A binder at this site had to cope with an uneven mix of chemistry: acidic and basic side chains sat among nonpolar ones, spread over both helices and loops. The target was a chemosensory protein from Pierini butterflies, and the binder was a helical miniprotein of 66 residues. Every structure and binding verdict here came from computation rather than experiment.

Target sequence: MKLLLLSSLLVAAVAHKCGYFTTADDHYDVAALLKDPVQVKYHMDCFVGRRICEPFSFSYKKNMPEAIPTACLRCTDGQKHMWNIFLNGLKKDYPTEYLAFQQKYDRHHIFLDDLMKAVKDY

Starting binder: METFYERLKRRVRRLRRSNPDPAAQEAELRELKAEAEESGDPDAEESADEVITAIAVAIRRKRQEQ

Predicted complex (target, then binder):
């Protein structure tokens, strides 16, 4: 266990040194989150600036101003998977929240299509 | 007629693909800023600034890895 923890920390450090975004959890179950409207609102309020973010939500929000215009250029595979599930699920099942997200990060509707394409196979 | 924002989208795609040359990326970003300023549209200038900020971070981090 301790050796595996050290190996995981070393891998994360190498990924950070090579320019990948960091998050609290690259493998958080976004699909489960999307089934709970209270949790969706909780995180969306952080992402779009309706509340001050707690550390977990902020670990994702902090990357959005770069990830969205660059179509996730510095995302890990796990982060791309989370984006894929998040954007598609939000657009499908939470259109008012998707509109709010788009108004904050892509108000001219030019970035999110490319981001969705870049992550669609993850 | 292609809008500033459609051209911005194309420039961003090119900047992502032209990844090996920071000087060429910086020249592209200067052209983007000049185009946005010439437009006289505050929304175009803000959108350009957002792209410039995002790409400049990536360029700086590549240079730090050297």
């Amino acid at each position: 266990m301790k050796l595996l923890l050290l190996s995981s920390l070393l891998v994360a450090a190498v990924a950070h040194k090579c320019g990948y975004f960091t998050t609290a959890d690259d493998h958080y179950d976004v699909a489960a989150l999307l089934k709970d409207p209270v949790q969706v609102k909780y995180h969306m309020d952080c992402f779009v600036g309706r509340r001050i973010c707690e550390p977990f939500s902020f670990s994702y929000k902090k990357n959005m101003p770069e990830a969205i215009p660059t179509a996730c250029l510095r995302c890990t595979d796990g982060q791309k998977h989370m984006w894929n599930i998040f954007l598609n699920g939000l657009k499908k099942d939470y259109p008012t929240e998707y509109l709010a997200f788009q108004q904050k990060y892509d108000r001219h509707h030019i970035f999110l299509d490319d981001l969705m394409k870049a992550v669609k196979d993850y | 007629m292609e809008t500033f924002y459609e051209r911005l989208k194309r420039r961003v795609r090119r900047l992502r693909r032209s990844n090996p040359d920071p000087a060429a990326q910086e020249a592209e970003l200067r052209e983007l800023k000049a185009e946005a300023e010439e437009s006289g549209d505050p929304d175009a200038e803000e959108s350009a600034d957002e792209v410039i900020t995002a790409i400049a971070v990536a360029i700086r981090r590549k240079r730090q890895e050297q």

In the starting model, the binder's helix 1 laid Tyr5, Leu8 and Lys9 against target Ile110, while Arg13 and Arg16 paired with target Asp114. From helix 3, Asp43 and Glu46 paired with target Arg107, Val51 met Phe111, and Ala54 met Glu66 and Pro69. Each round altered the working design, meaning the best one so far. All substitutions were in the binder.

Round 1 tried K9E+R61P+E65S, and predicted binding was far weaker. Lys9 had rested against target Ile110, Arg61 had lain beside the like-charged Arg74, and Glu65 had grazed Cys18. The variant could not be placed reliably, so its contacts were unknown. Proline in helix 3 was a plausible culprit, since it lacks the backbone NH a helix needs, but none of the substitutions was tested alone.

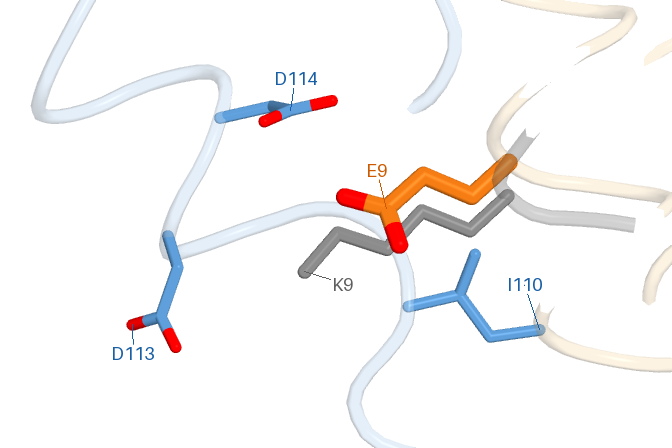
K9E near target Ile110, Asp113 and Asp114, with the old side chain in gray, the new one in orange and target residues in blue. These views use one predicted model apiece and draw its polar contacts as dashes; a bond that most other predictions lack is treated as absent in the text.

Round 2, V12A, left predicted binding essentially unchanged. Val12 had only brushed target Pro69 and Phe111, and the smaller alanine made no consistent contact. That marginal touch apparently contributed little, and the starting design was kept.

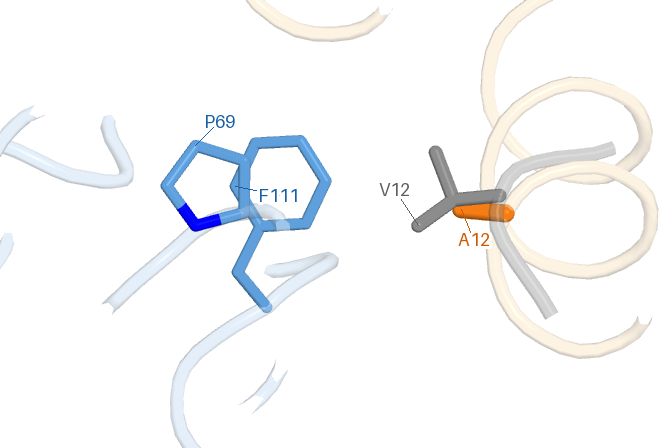
V12A beside target Pro69 and Phe111.

In round 3, D43K+A54L was far inferior by the score. Asp43 had formed a salt bridge with target Arg107, and Ala54 had sat against Glu66 and Pro69. No dependable complex emerged. Lysine could have repelled the arginine and leucine could have crowded its neighbours, but this round could not separate the two.

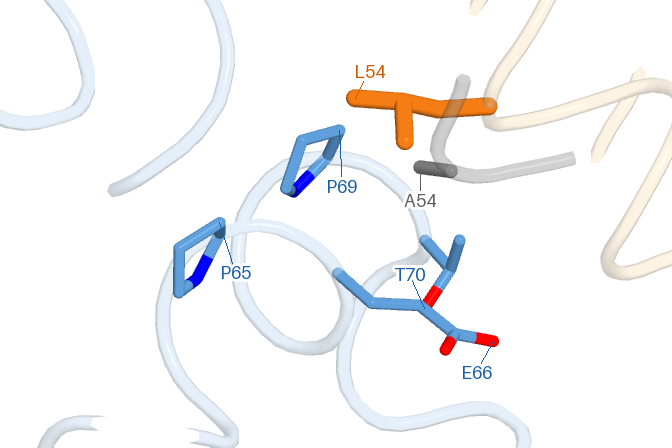
A54L among target Pro65, Glu66, Pro69 and Thr70.

Round 4 made D43Q alone, which gave much weaker predicted binding. The aspartate's partner had been target Arg107, whereas the glutamine variant had no trustworthy binding geometry. An amide can hydrogen-bond but cannot balance a positive charge, so the acid itself probably mattered.

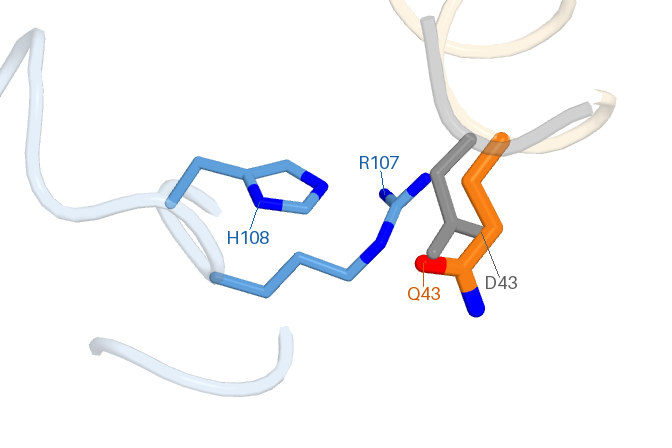
D43Q with target Arg107 and His108, the variant overlaid on the earlier design's pose.

With A54K in round 5, predicted binding was weaker. Lysine might in principle have paired with target Glu66, but the model settled on no clear arrangement. Alanine's methyl group had fitted against Glu66 and Pro69, and a long side chain may simply have lacked room there.

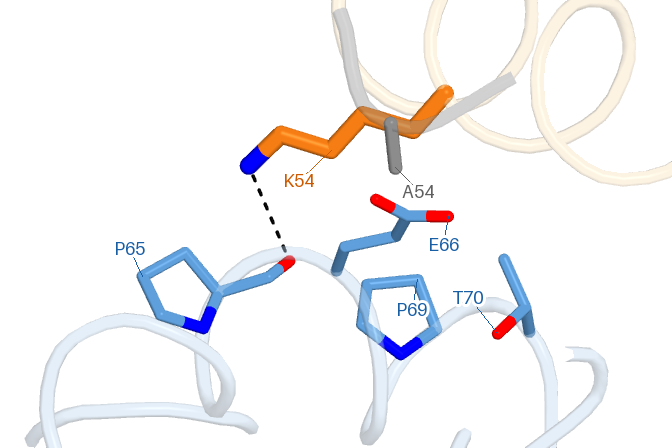
A54K with target Pro65, Glu66, Pro69 and Thr70.

Round 6 tested A54L by itself, and it was inferior by the score. Again the alanine's fit against target Glu66 and Pro69 gave way to an uncertain placement. A charged and a nonpolar replacement had now both lost, pointing to size as the likely problem. The drop was smaller than in round 3, suggesting that Lys43 had added harm there.

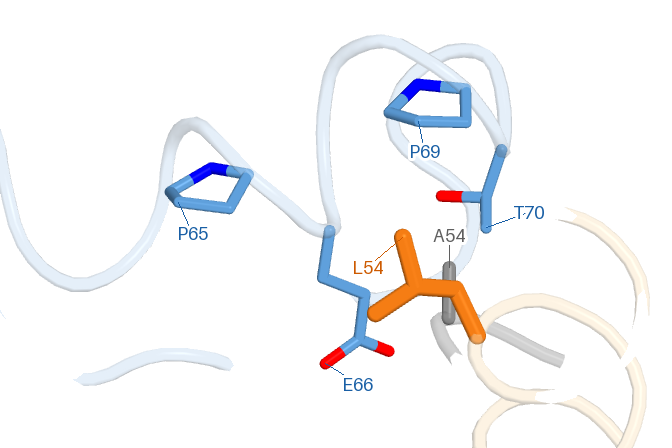
A54L and the nearby target residues Pro65, Glu66, Pro69 and Thr70.

D43P, in round 7, made predicted binding far weaker. Proline removed the charge that had paired with target Arg107 and may also have disturbed helix 3. No reliable model of the complex resulted. Lost negative charge was the feature common to every replacement of Asp43 so far.

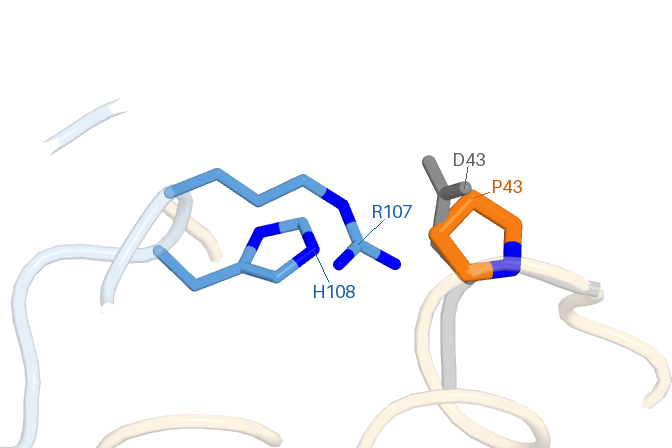
D43P overlaid on the earlier design's pose, with target Arg107 and His108.

Round 8 introduced Y5N, which was much inferior by the score. The tyrosine ring had lain against target His108 and Ile110, and the asparagine variant could not be positioned with confidence. A short polar side chain presumably could not replace that broad aromatic surface.

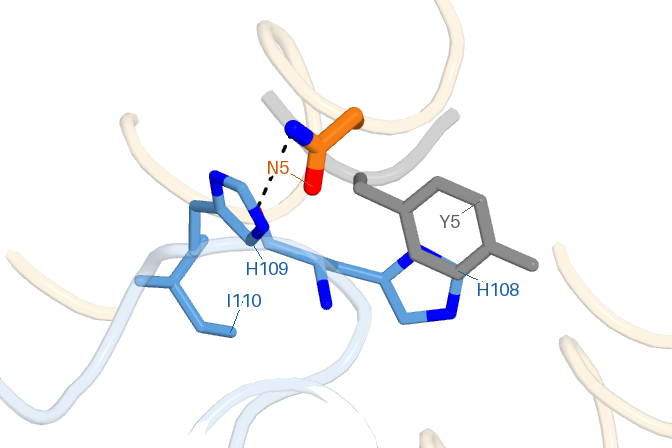
Y5N next to target His108, His109 and Ile110.

In round 9, E65L gave stronger predicted binding. Near the end of helix 3, Glu65 had only skimmed target Cys18, whereas leucine settled against Gly19. Glycine leaves its backbone exposed, and an uncharged neighbour may have suited it better than a carboxylate, which is costly to strip of water. This variant became the working design.

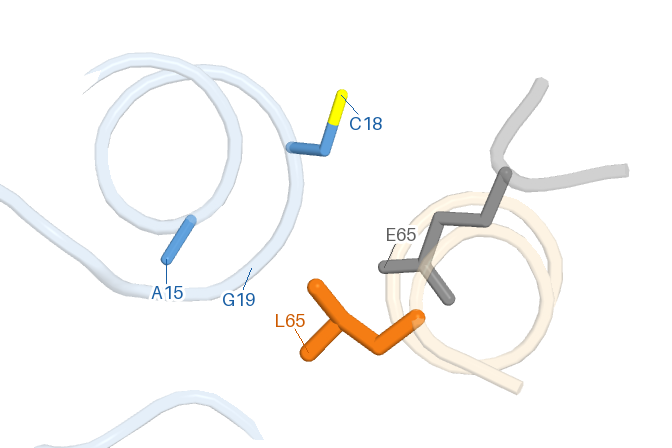
E65L with target Ala15, Cys18 and Gly19, the old binder overlaid on the new pose.

Round 10 tried D43E, and the result was inferior by the score. Glutamate kept both the salt bridge to target Arg107 and the hydrogen bond to His108 that aspartate made in the working design. However, binder Ser47 lost its hydrogen bond to Arg107. The extra methylene may have shifted this polar cluster, even with the charge preserved. Asp43 stayed.

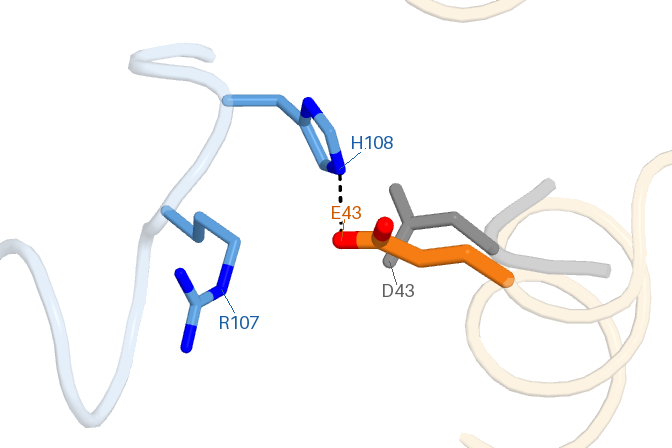
D43E facing target Arg107 and His108.

Round 11 combined R16G+A58V+L65Y, and predicted binding was far weaker. Arg16 had paired with target Asp114, hydrogen-bonded to the Pro69 backbone and leaned on Thr70 and Ala71. Ala58 had met Glu66 and Arg74, and Leu65 had met Gly19. The variant's placement was unresolved. Glycine necessarily gave up the arginine's side-chain interactions, but the added bulk at 58 or 65 could also have been responsible.

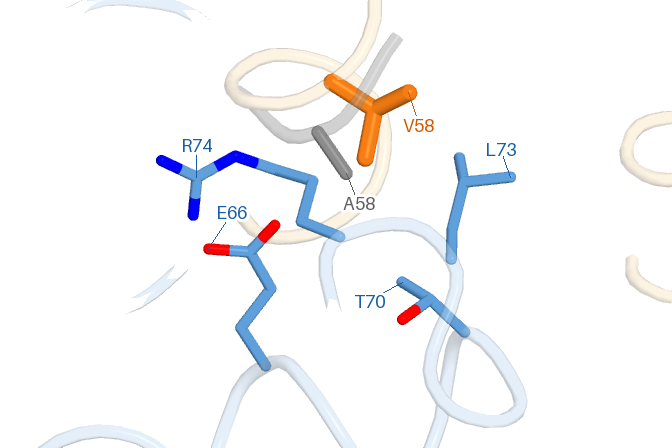
A58V overlaid on the earlier design's pose, among target Glu66, Thr70, Leu73 and Arg74.

R13L+E50A followed in round 12 and was far inferior by the score. Arg13 had formed a salt bridge with target Asp114, despite lying near the like-charged Lys117, and Glu50 had formed one with Arg107. Neither nonpolar replacement could make an ion pair, and no credible complex was obtained. Which loss mattered more remained open.

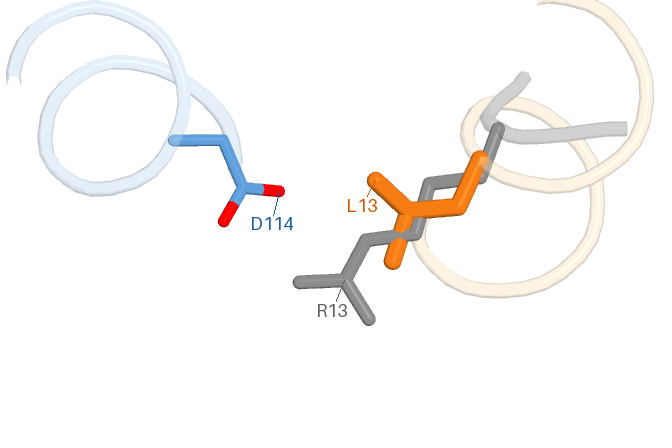
R13L with target Asp114.

Predicted binding was stronger with S47T in round 13. Serine and threonine both hydrogen-bonded to target Arg107, so the contacts did not explain the gain. The added methyl group might have held the hydroxyl in a useful orientation. Thr47 was carried forward.

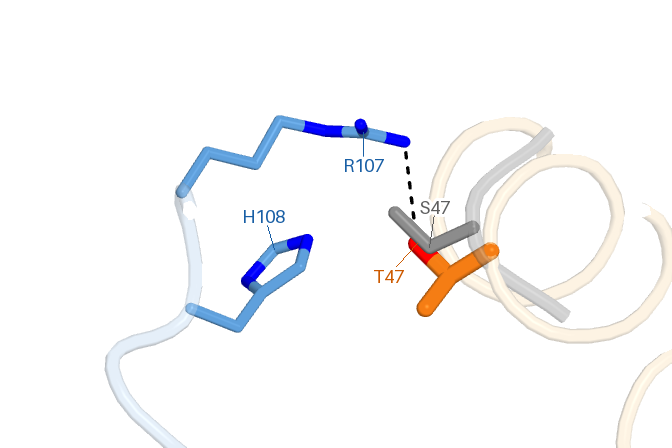
S47T beside target Arg107 and His108.

Round 14 paired E46Q+I59L, which proved superior by the score. Glu46 had made a salt bridge with target Arg107, which glutamine only grazed. Ile59 had had no persistent target contact, while leucine lightly touched Leu73. With binder Asp43 and Glu50 still present, another acid may have been dispensable, and leucine generally favors helices more than isoleucine does. Neither substitution could be credited separately, and both entered the working design.

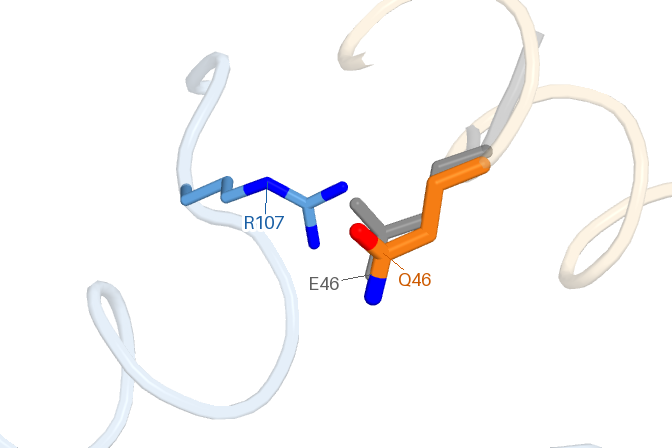
E46Q near target Arg107.

In round 15, R61Y made no appreciable difference to predicted binding. Arg61 had lain against target Arg74 despite their shared charge. Tyrosine kept that contact, removed the like-charge pairing and also reached Gly19. The tie suggested that the repulsion had cost little, and Arg61 was retained.

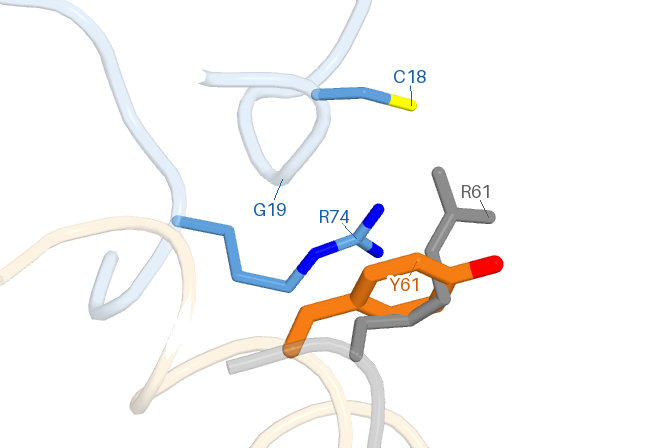
R61Y with target Cys18, Gly19 and Arg74.

Round 16 made I55M, and predicted binding was stronger. Ile55 had scarcely reached target Thr70, whereas methionine rested against it. The longer, unbranched side chain probably filled the gap better, apparently outweighing a lost contact between binder Val12 and target Phe111. Met55 joined the working design.

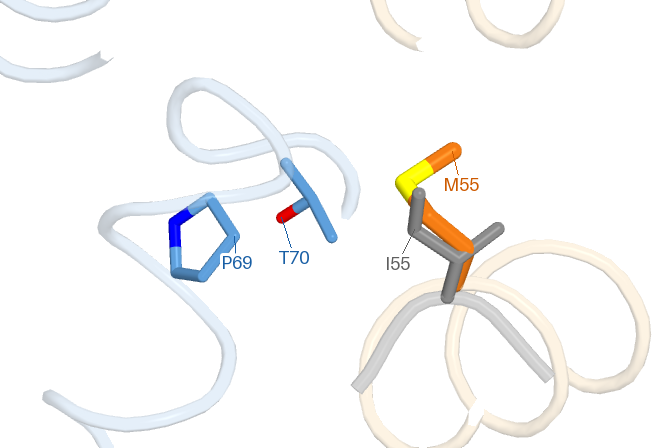
I55M next to target Pro69 and Thr70.

L65A, in round 17, came out roughly level by the score. Leucine had by then covered target Gly19 and Tyr20, while alanine only brushed Gly19. Elsewhere, binder Tyr5 gained a hydrogen bond to target His108, and binder Lys62 gained contact with Arg74. Those gains may have compensated, or the benefit in round 9 may have come mostly from removing glutamate. Leu65 stayed.

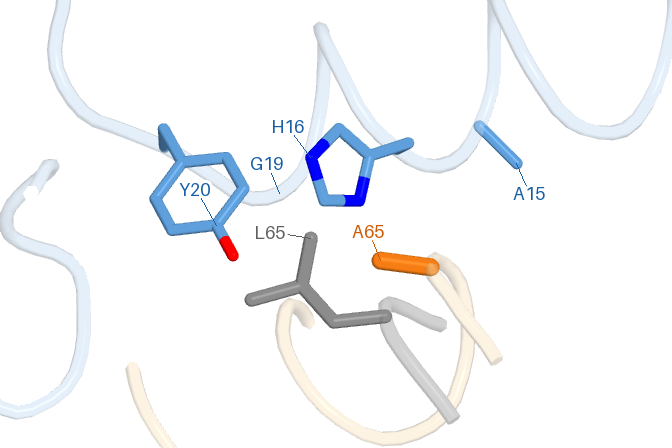
L65A among target Ala15, His16, Gly19 and Tyr20.

Round 18 brought K9R+D43E+L65Q, which was superior by the score. Arg9 kept the lysine's contact with target Ile110 but not its salt bridge to Asp113. Glu43 preserved the bonds to Arg107 and His108 and also pressed against His108. Gln65 covered Gly19 and Tyr20 as leucine had, adding a hydrogen bond to the Gly19 backbone. Binder Thr47 gained both a hydrogen bond and close contact with His108.

All three substitutions were kept, although none could be given the credit. D43E had lost on its own in round 10, when position 47 was serine. It may have fitted better beside threonine, or its companions may have outweighed a remaining cost.

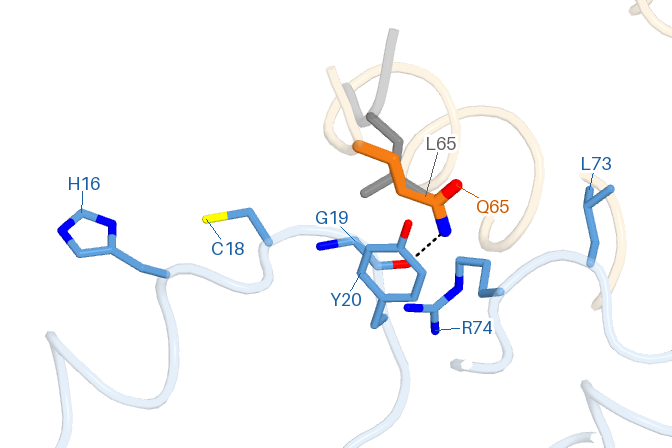
L65Q with target His16, Cys18, Gly19, Tyr20, Leu73 and Arg74.

That variant was the best design overall. It differed from the start by K9R+D43E+E46Q+S47T+I55M+I59L+E65Q, had far stronger predicted binding, and gave a confidently modelled interface.

Final binder: METFYERLRRRVRRLRRSNPDPAAQEAELRELKAEAEESGDPEAEQTADEVITAMAVALRRKRQQQ

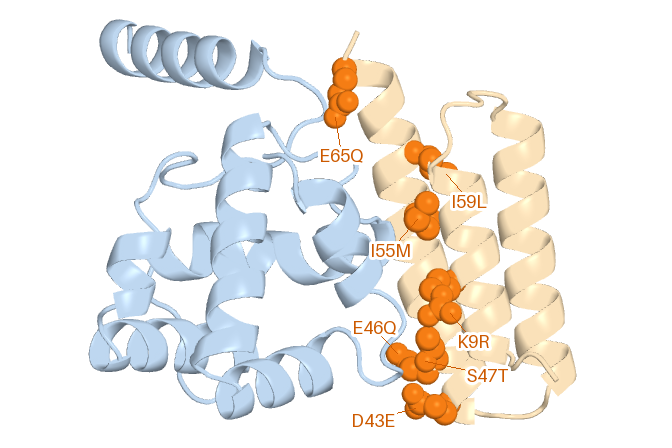
The whole final complex, with the target in pale blue, the binder in pale orange and side chains that differ from the start as orange spheres.

Taken together, the predictions favored a polar cluster around target Arg107 and His108, supplied by an acid at binder position 43, threonine at 47 and glutamate at 50. The acid at 43 had the firmest support, though the choice between aspartate and glutamate appeared to depend on context. The acid at 46 could be spared, at least alongside I59L. On helix 1, the favored designs kept aromatic Tyr5 against target His108 and Ile110, with Leu8 and Arg9 also covering Ile110. They also kept Arg13 and Arg16 paired with Asp114, although those arginines and Glu50 were only ever replaced in combinations.

Along helix 3, the predictions favored nonpolar side chains sized to the space: Val51 against target Phe111, small Ala54 against Glu66 and Pro69, and longer Met55 against Thr70, with Ala58 retained beside Glu66 and Thr70. Near target Gly19 they favored an uncharged residue at 65, where glutamine could also bond to the backbone. Positions 12 and 61 tolerated alanine and tyrosine, respectively. What they argued against was removing the negative charge at 43, enlarging 54, swapping the ring at 5 for a small polar group and, less certainly, putting proline in helix 3 or stripping the charges from 13, 16 and 50.